Scientist: The target is UPF0758 protein SPO0054-like: MNDGAIASIFCLKEIFDRILKAIGQSRKESLRVIYLDRSGHLIYEYIQDCGTIDRVPLYVREIIKQGLLIDASSIAISHNHPSGDTEPSKEDEDNTLTLAATCENVGMKLIDHIIVTQKSHFSFYDSGLL

The starting nanobody, numbered sequentially, is: QVKLQQSGGGLVQPGGSLRLSCAASESISYFNLMGWYRQAPGNQRELVATILDDGITAYADSVKGRFTISRDNAKNTVYLQMNNLEPGDTAVYYCNLLLDIGINGPKNYWGQGTQVTVSS

Here is the predicted structure of the unmutated complex.
């Protein structure tokens, strides 16, 4: 029995549930980046809360640098849409594609991008966009 | 269309060294990564090493400490120095460029492939 794999599955779901509660009702965009090791354990969480900006820029280069620095195996990202609309913007789609491709090219994996709102969420992975 | 021209490779004895080069046909000012993948017969293509446009590197575990990736942005060229080669390093090595010009997502470009053979 691999306790690490079981713990990481439960931990990631718990982390996303906490993120939904924390930023789903925020009137400003906030970004969370979750870094996992090879066993799927959380090793670092980056949090960016934007003050007056309606949209948080996705800093692919900085996300990748941090992942390489801490020897992360995979990442997951989440941000909220204050509008309440879970549909990804074109910019969300483009940045997610770039992040996913860059992860692959450095030996990491983007496992999901979750957009959260007050009442719902959108998963790039579940929607077939990853 | 960006083209990648590889050079280097060949036959070498175990413990030997080789240097691969790959030049892009155009100057690259957008976000990009250059790197090396390899594929042995019957295997999936695997990442060997990559280098971001600002010099940050990543290596497969199997080559850490033996291979060194570097790039010369003025020449649009990436290099792979391969030391202490082992028979398990035998493969076709492909240069890769991941390029994002901000339109229609990122695109991968590939070199023609270069055979590296490590045998006694």
């Amino acid at each position: 029995m691999n306790d690490g794999a079981i713990a990481s599955i439960f931990c990631l779901k718990e982390i996303f549930d906490r993120i939904l509660k924390a930023i789903g009702q925020s009137r400003k965009e906030s970004l969370r980046v979750i870094y996992l090791d090879r066993s799927g354990h959380l090793i670092y969480e980056y949090i960016q809360d934007c003050g007056t900006i309606d949209r948080v820029p996705l800093y692919v280069r900085e996300i990748i640098k941090q992942g390489l620095l801490i020897d992360a195996s995979s990442i997951a990202i989440s941000h909220n849409h204050p509008s309440g609309d879970t549909e990804p913007s074109k910019e969300d789609e483009d940045n997610t594609l770039t992040l996913a491709a860059t992860c692959e090219n450095v030996g990491m994996k983007l496992i999901d991008h979750i957009i959260v709102t007050q009442k719902s969420h959108f998963s790039f992975y579940d929607s077939g966009l990853l | 269309q960006v083209k990648l021209q590889q050079s280097g490779g060949g036959l070498v004895q175990p413990g030997g060294s080789l240097r691969l080069s790959c030049a892009a046909s155009e100057s690259i000012s957008y976000f990009n990564l250059m790197g090396w993948y390899r594929q042995a017969p019957g295997n999936q293509r695997e990442l060997v090493a990559t280098i971001l446009d600002d010099g940050i590197t990543a290596y497969a575990d199997s080559v850490k400490g033996r291979f060194t990736i570097s790039r010369d942005n003025a020449k649009n060229t990436v290099y792979l120095q391969m030391n202490n080669l082992e028979p398990g390093d035998t493969a076709v090595y492909y240069c890769n460029l991941l390029l994002d010009i901000g339109i229609n997502g990122p695109k991968n470009y590939w070199g023609q492939g270069t055979q590296v053979t490590v045998s006694s």

All structures and binding effects here are computed, not measured.

What do the binder mutations Y30D, I56T, L99I and N104G do?

Colleague: This mutant outperforms the start in silico and becomes the parent sequence. In CDR3, Gly104 gains a backbone hydrogen bond to target Asp94, perhaps through glycine's flexibility, while Asp100 loses its hydrogen bond to target Thr98. In CDR2, Ile56 packed against target Lys65, which Thr56 only grazes. Binder positions 30 and 99 make no lasting contact, and no single mutation can take the credit.

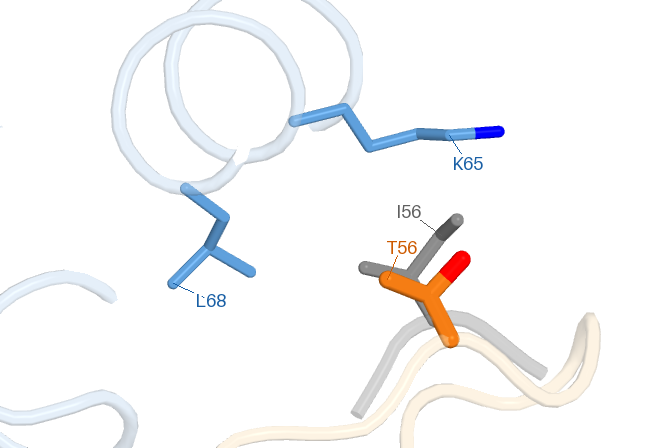
I56T beside target Lys65 and Leu68, with the old side chain gray, the new one orange and target residues blue. These views use one predicted model apiece and draw its polar contacts as dashes; only those that persist from model to model count as bonds in the text.

Scientist: What about G102P, I103D and G105S in CDR3?

Colleague: The predicted effect is negative, so the parent sequence stays. These positions only skim the target, but Gly104 loses its bond to target Asp94, even as Asp100 regains its own to target Thr98. Replacing two glycines may restrict the loop's shape.

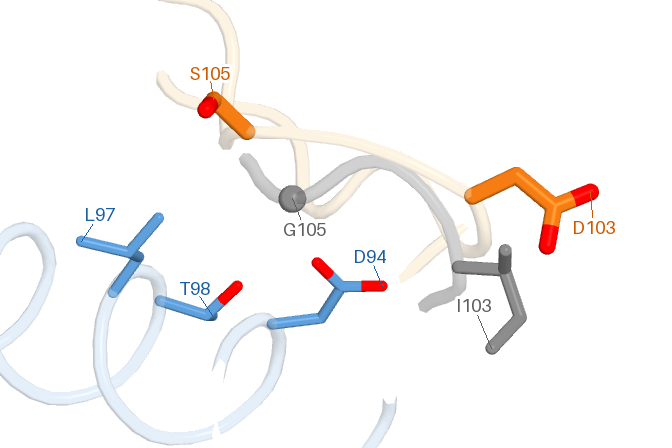
I103D and G105S near target Asp94, Leu97 and Thr98.

Scientist: And L52W, L98Y and G104N?

Colleague: That mutant scores far below the parent sequence, with no reliable pose. Binder Leu98 lay against target Ala101, Thr102 and Asn105, where tyrosine may be too bulky, although either other mutation could also be responsible.

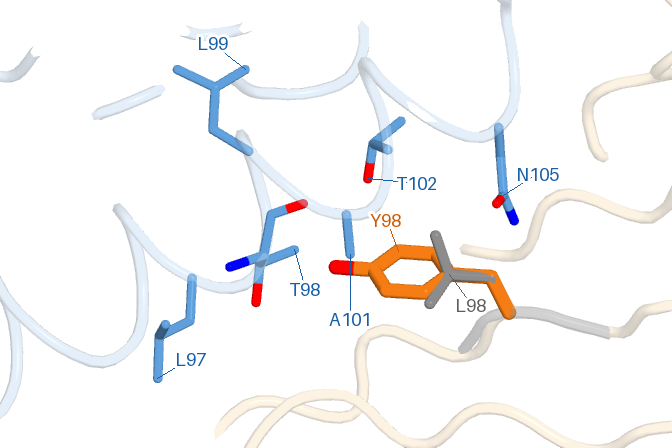
L98Y overlaid on the parent's pose, near target Ala101, Thr102 and Asn105.

Scientist: How do A58T, D100I and P106E fare?

Colleague: They are computed to be strongly unfavorable, and the binder's placement becomes uncertain. Ala58 sat against target Leu68 and Val106, and Pro106 against target Leu97, Thr98 and Ala101. These largely nonpolar patches may disfavor bigger, more polar replacements.

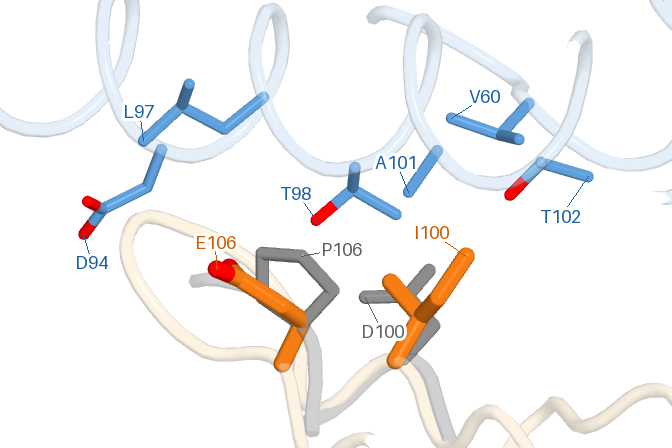
P106E and D100I overlaid on the parent's pose, near target Leu97, Thr98 and Ala101.

Scientist: What happens with L33I, D100V and I101N?

Colleague: The predicted effect is positive, making this the new parent sequence. In CDR1, residue 33 shifts from target Thr102 to Val106, and binder Leu52 now settles against target Lys65. Val100 and Asn101 touch only lightly, and some packing against target Asn105 and Ala101 disappears. Isoleucine may fit better, or removing Asp100 may avoid partly burying a charge; the contacts don't settle it.

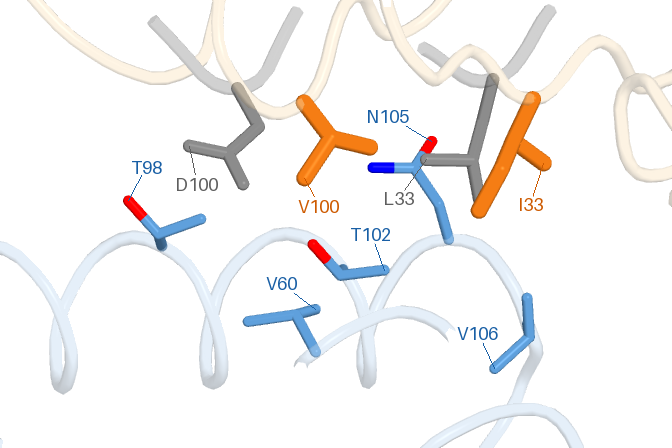
L33I and D100V with target Val60, Thr98, Thr102 and Val106.

Scientist: What about I33L, D53N, L98Q and N101Q?

Colleague: This mutant underperforms badly in silico and yields no dependable complex. Neutral asparagine cannot keep Asp53's salt bridge to target Arg61, and glutamine puts a polar group where Leu98 met target Thr102 and Asn105. Either could matter.

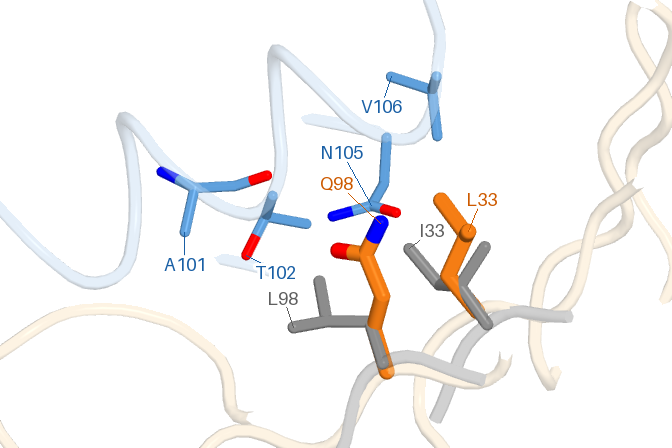
L98Q and I33L overlaid on the parent's pose, near target Thr102, Asn105 and Val106.

Scientist: And L52W, L98H and N108L?

Colleague: They score far below the parent sequence, leaving the pose unresolved. Binder Asn108 only brushed target Asn105, so the likelier cost is exchanging two packed leucines for differently shaped aromatic rings.

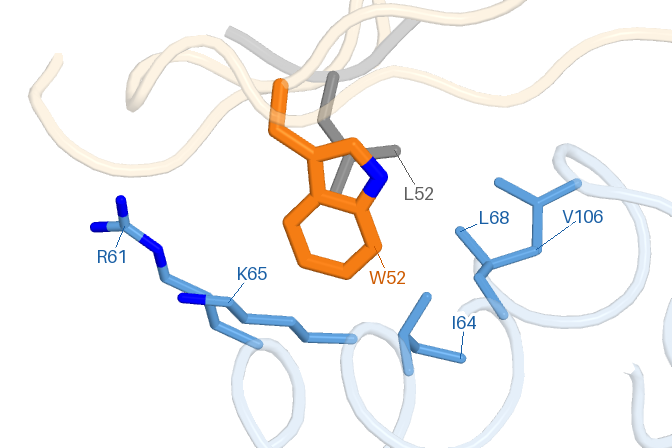
L52W among target Ile64, Lys65 and Leu68.

Scientist: What do T56I, V100I and P106E do?

Colleague: Their predicted effect is negative, despite added contacts. Ile56 packs against target Lys65 and Leu68, Ile100 meets target Thr98, and Glu106 hydrogen-bonds to that threonine. However, Pro106's contact with target Ala101 is gone, and binder Lys64 approaches the likewise positive target Arg38. Repulsion and the loss of proline's rigidity may outweigh the gains.

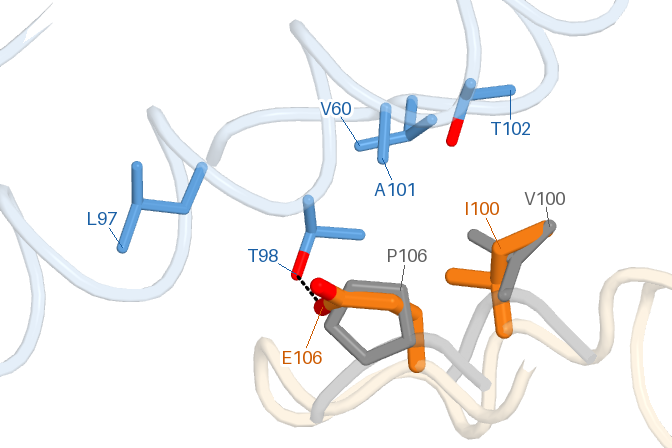
P106E and V100I beside target Thr98 and Ala101.

Scientist: How about I33F, L52W, D54Y and V100Q?

Colleague: The combination is computed to be highly unfavorable, with no trustworthy pose. Tyrosine removes the charge that paired Asp54 with target Lys65, and three new aromatic side chains may crowd the interface.

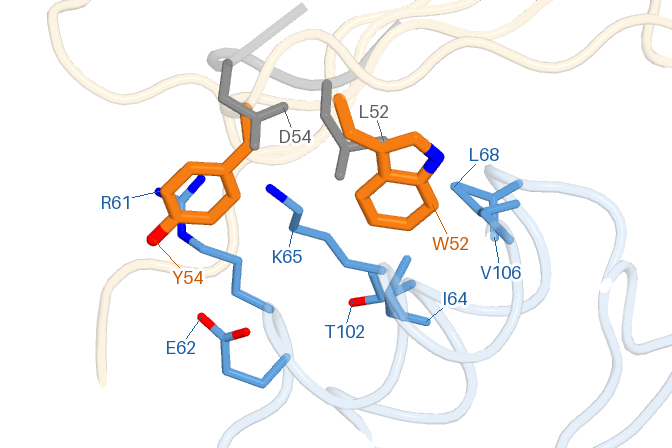
L52W and D54Y overlaid on the parent's pose, near target Arg61, Lys65 and Leu68.

Scientist: And L52D, D54Y, T56Y and L98N?

Colleague: This mutant greatly underperforms in silico, and it docks differently. Binder residues 52 and 54 both leave target Lys65: Asp52 forms a salt bridge with target Arg38, while Tyr54 hydrogen-bonds to target Glu104. Tyr56 also leans on that arginine, and residue 98 abandons target Thr102 and Asn105. The new contacts apparently cannot compensate for the old arrangement.

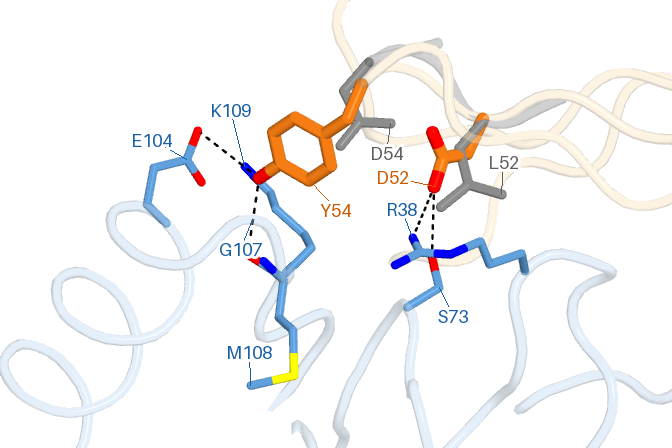
D54Y and L52D near target Arg38, Ser73 and Glu104, with the parent overlaid on the mutant's pose.

Scientist: What comes of I33L, L52W and D53N?

Colleague: The predicted effect is strongly negative, and no clear pose emerges. Earlier designs accommodated binder Leu33, which points toward tryptophan's bulk or the missing salt bridge to target Arg61.

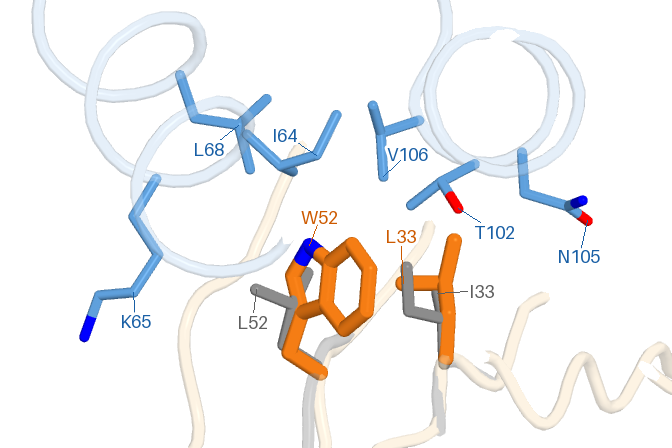
L52W and I33L overlaid on the parent's pose, near target Lys65 and Val106.

Scientist: What about F31E, T50Q and P106L?

Colleague: Together they score far below the parent sequence, without a credible placement. Phe31 covered target Val60 and Arg61, and glutamate probably cannot replace that ring, even beside a positive residue. Thr50 hydrogen-bonded to the backbone of target Asn105, a spacing that longer glutamine may miss, while losing Pro106 may loosen CDR3.

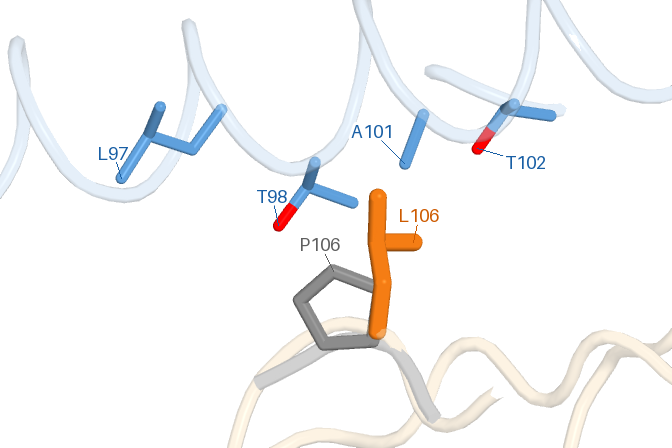
P106L overlaid on the parent's pose, near target Thr98 and Ala101.

Scientist: And F31Y, T50N, D53P and T56V?

Colleague: These are computed to be very unfavorable, and the pose is uncertain. Proline removes the charge facing target Arg61 and may distort CDR2. The milder changes at binder positions 31 and 50 also alter contact residues, so they cannot be assumed harmless.

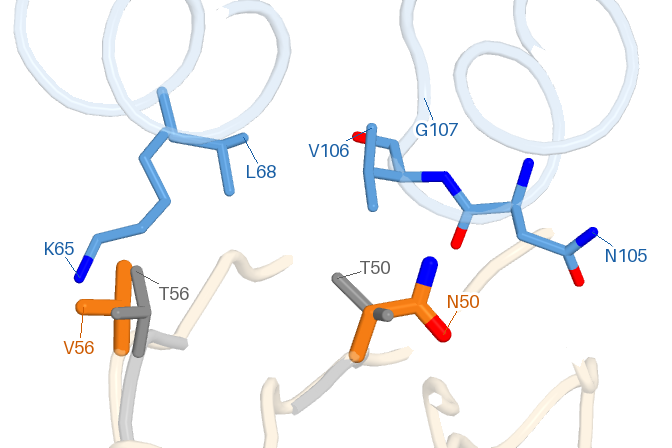
T50N and T56V overlaid on the parent's pose, near target Lys65, Leu68 and Asn105.

Scientist: How do L52W, A58T and N96L fare?

Colleague: In silico they underperform by a wide margin, with no settled pose. Ala58 and Asn96 only grazed target Leu68 and Asn105, respectively, whereas Leu52 rested on target Lys65. Every mutant containing L52W does poorly, suggesting limited room, though that mutation never appears alone.

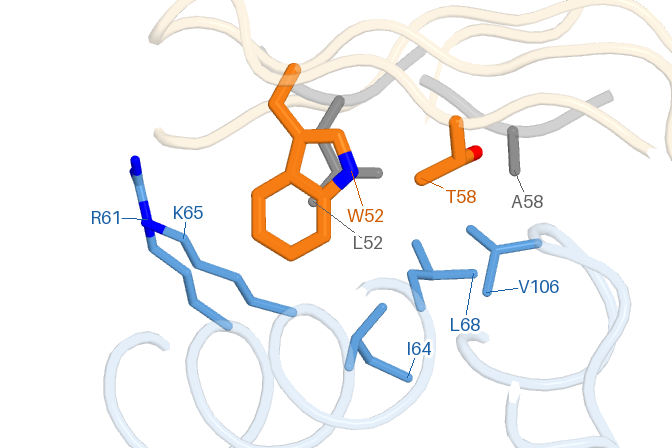
L52W and A58T with target Lys65, Leu68 and Val106.

Scientist: What about F31L, I33E, L52I and L98P?

Colleague: The predicted effect is sharply negative, and the complex cannot be modelled reliably. Four packing residues change together. Glu33 would bring a charge toward nonpolar target Val106, and Pro98 may disrupt the CDR3 backbone.

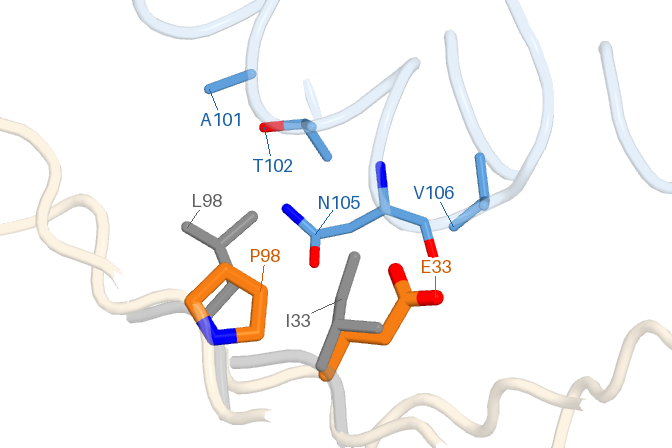
I33E and L98P overlaid on the parent's pose, near target Thr102, Asn105 and Val106.

Scientist: Which design comes out best?

Colleague: The one carrying Y30D, I56T, L99I and N104G, plus L33I, D100V and I101N. It scores far above the start, with a confidently predicted interface: QVKLQQSGGGLVQPGGSLRLSCAASESISDFNIMGWYRQAPGNQRELVATILDDGTTAYADSVKGRFTISRDNAKNTVYLQMNNLEPGDTAVYYCNLLIVNGIGGPKNYWGQGTQVTVSS

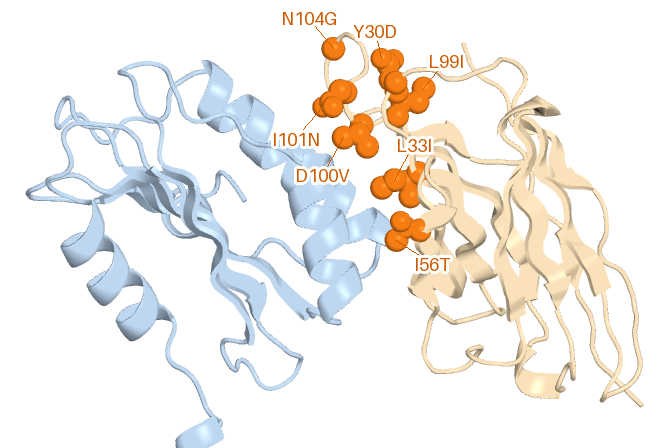
The final complex, with the target pale blue, the binder pale orange and side chains that differ from the start as orange spheres.

Scientist: So what does this target want from a binder?

Colleague: The predictions favor nonpolar packing against its helices: binder Phe31 on target Val60 and Arg61, binder Ile33 and framework Leu47 on target Val106, Leu52 on target Lys65, Leu98 on target Thr102 and Asn105, and Pro106 on target Thr98 and Ala101. They also favor a small hydrogen-bonding residue, Thr50, at the backbone of target Asn105, and acidic binder residues Asp53, Asp54 and Asp61 opposite target Arg61, Lys65 and Arg38, respectively.

They disfavor tryptophan at binder position 52, replacing Phe31, Leu98 or Pro106, and neutralizing Asp53 or Asp54. Because the mutations come in groups, each of these preferences remains an inference.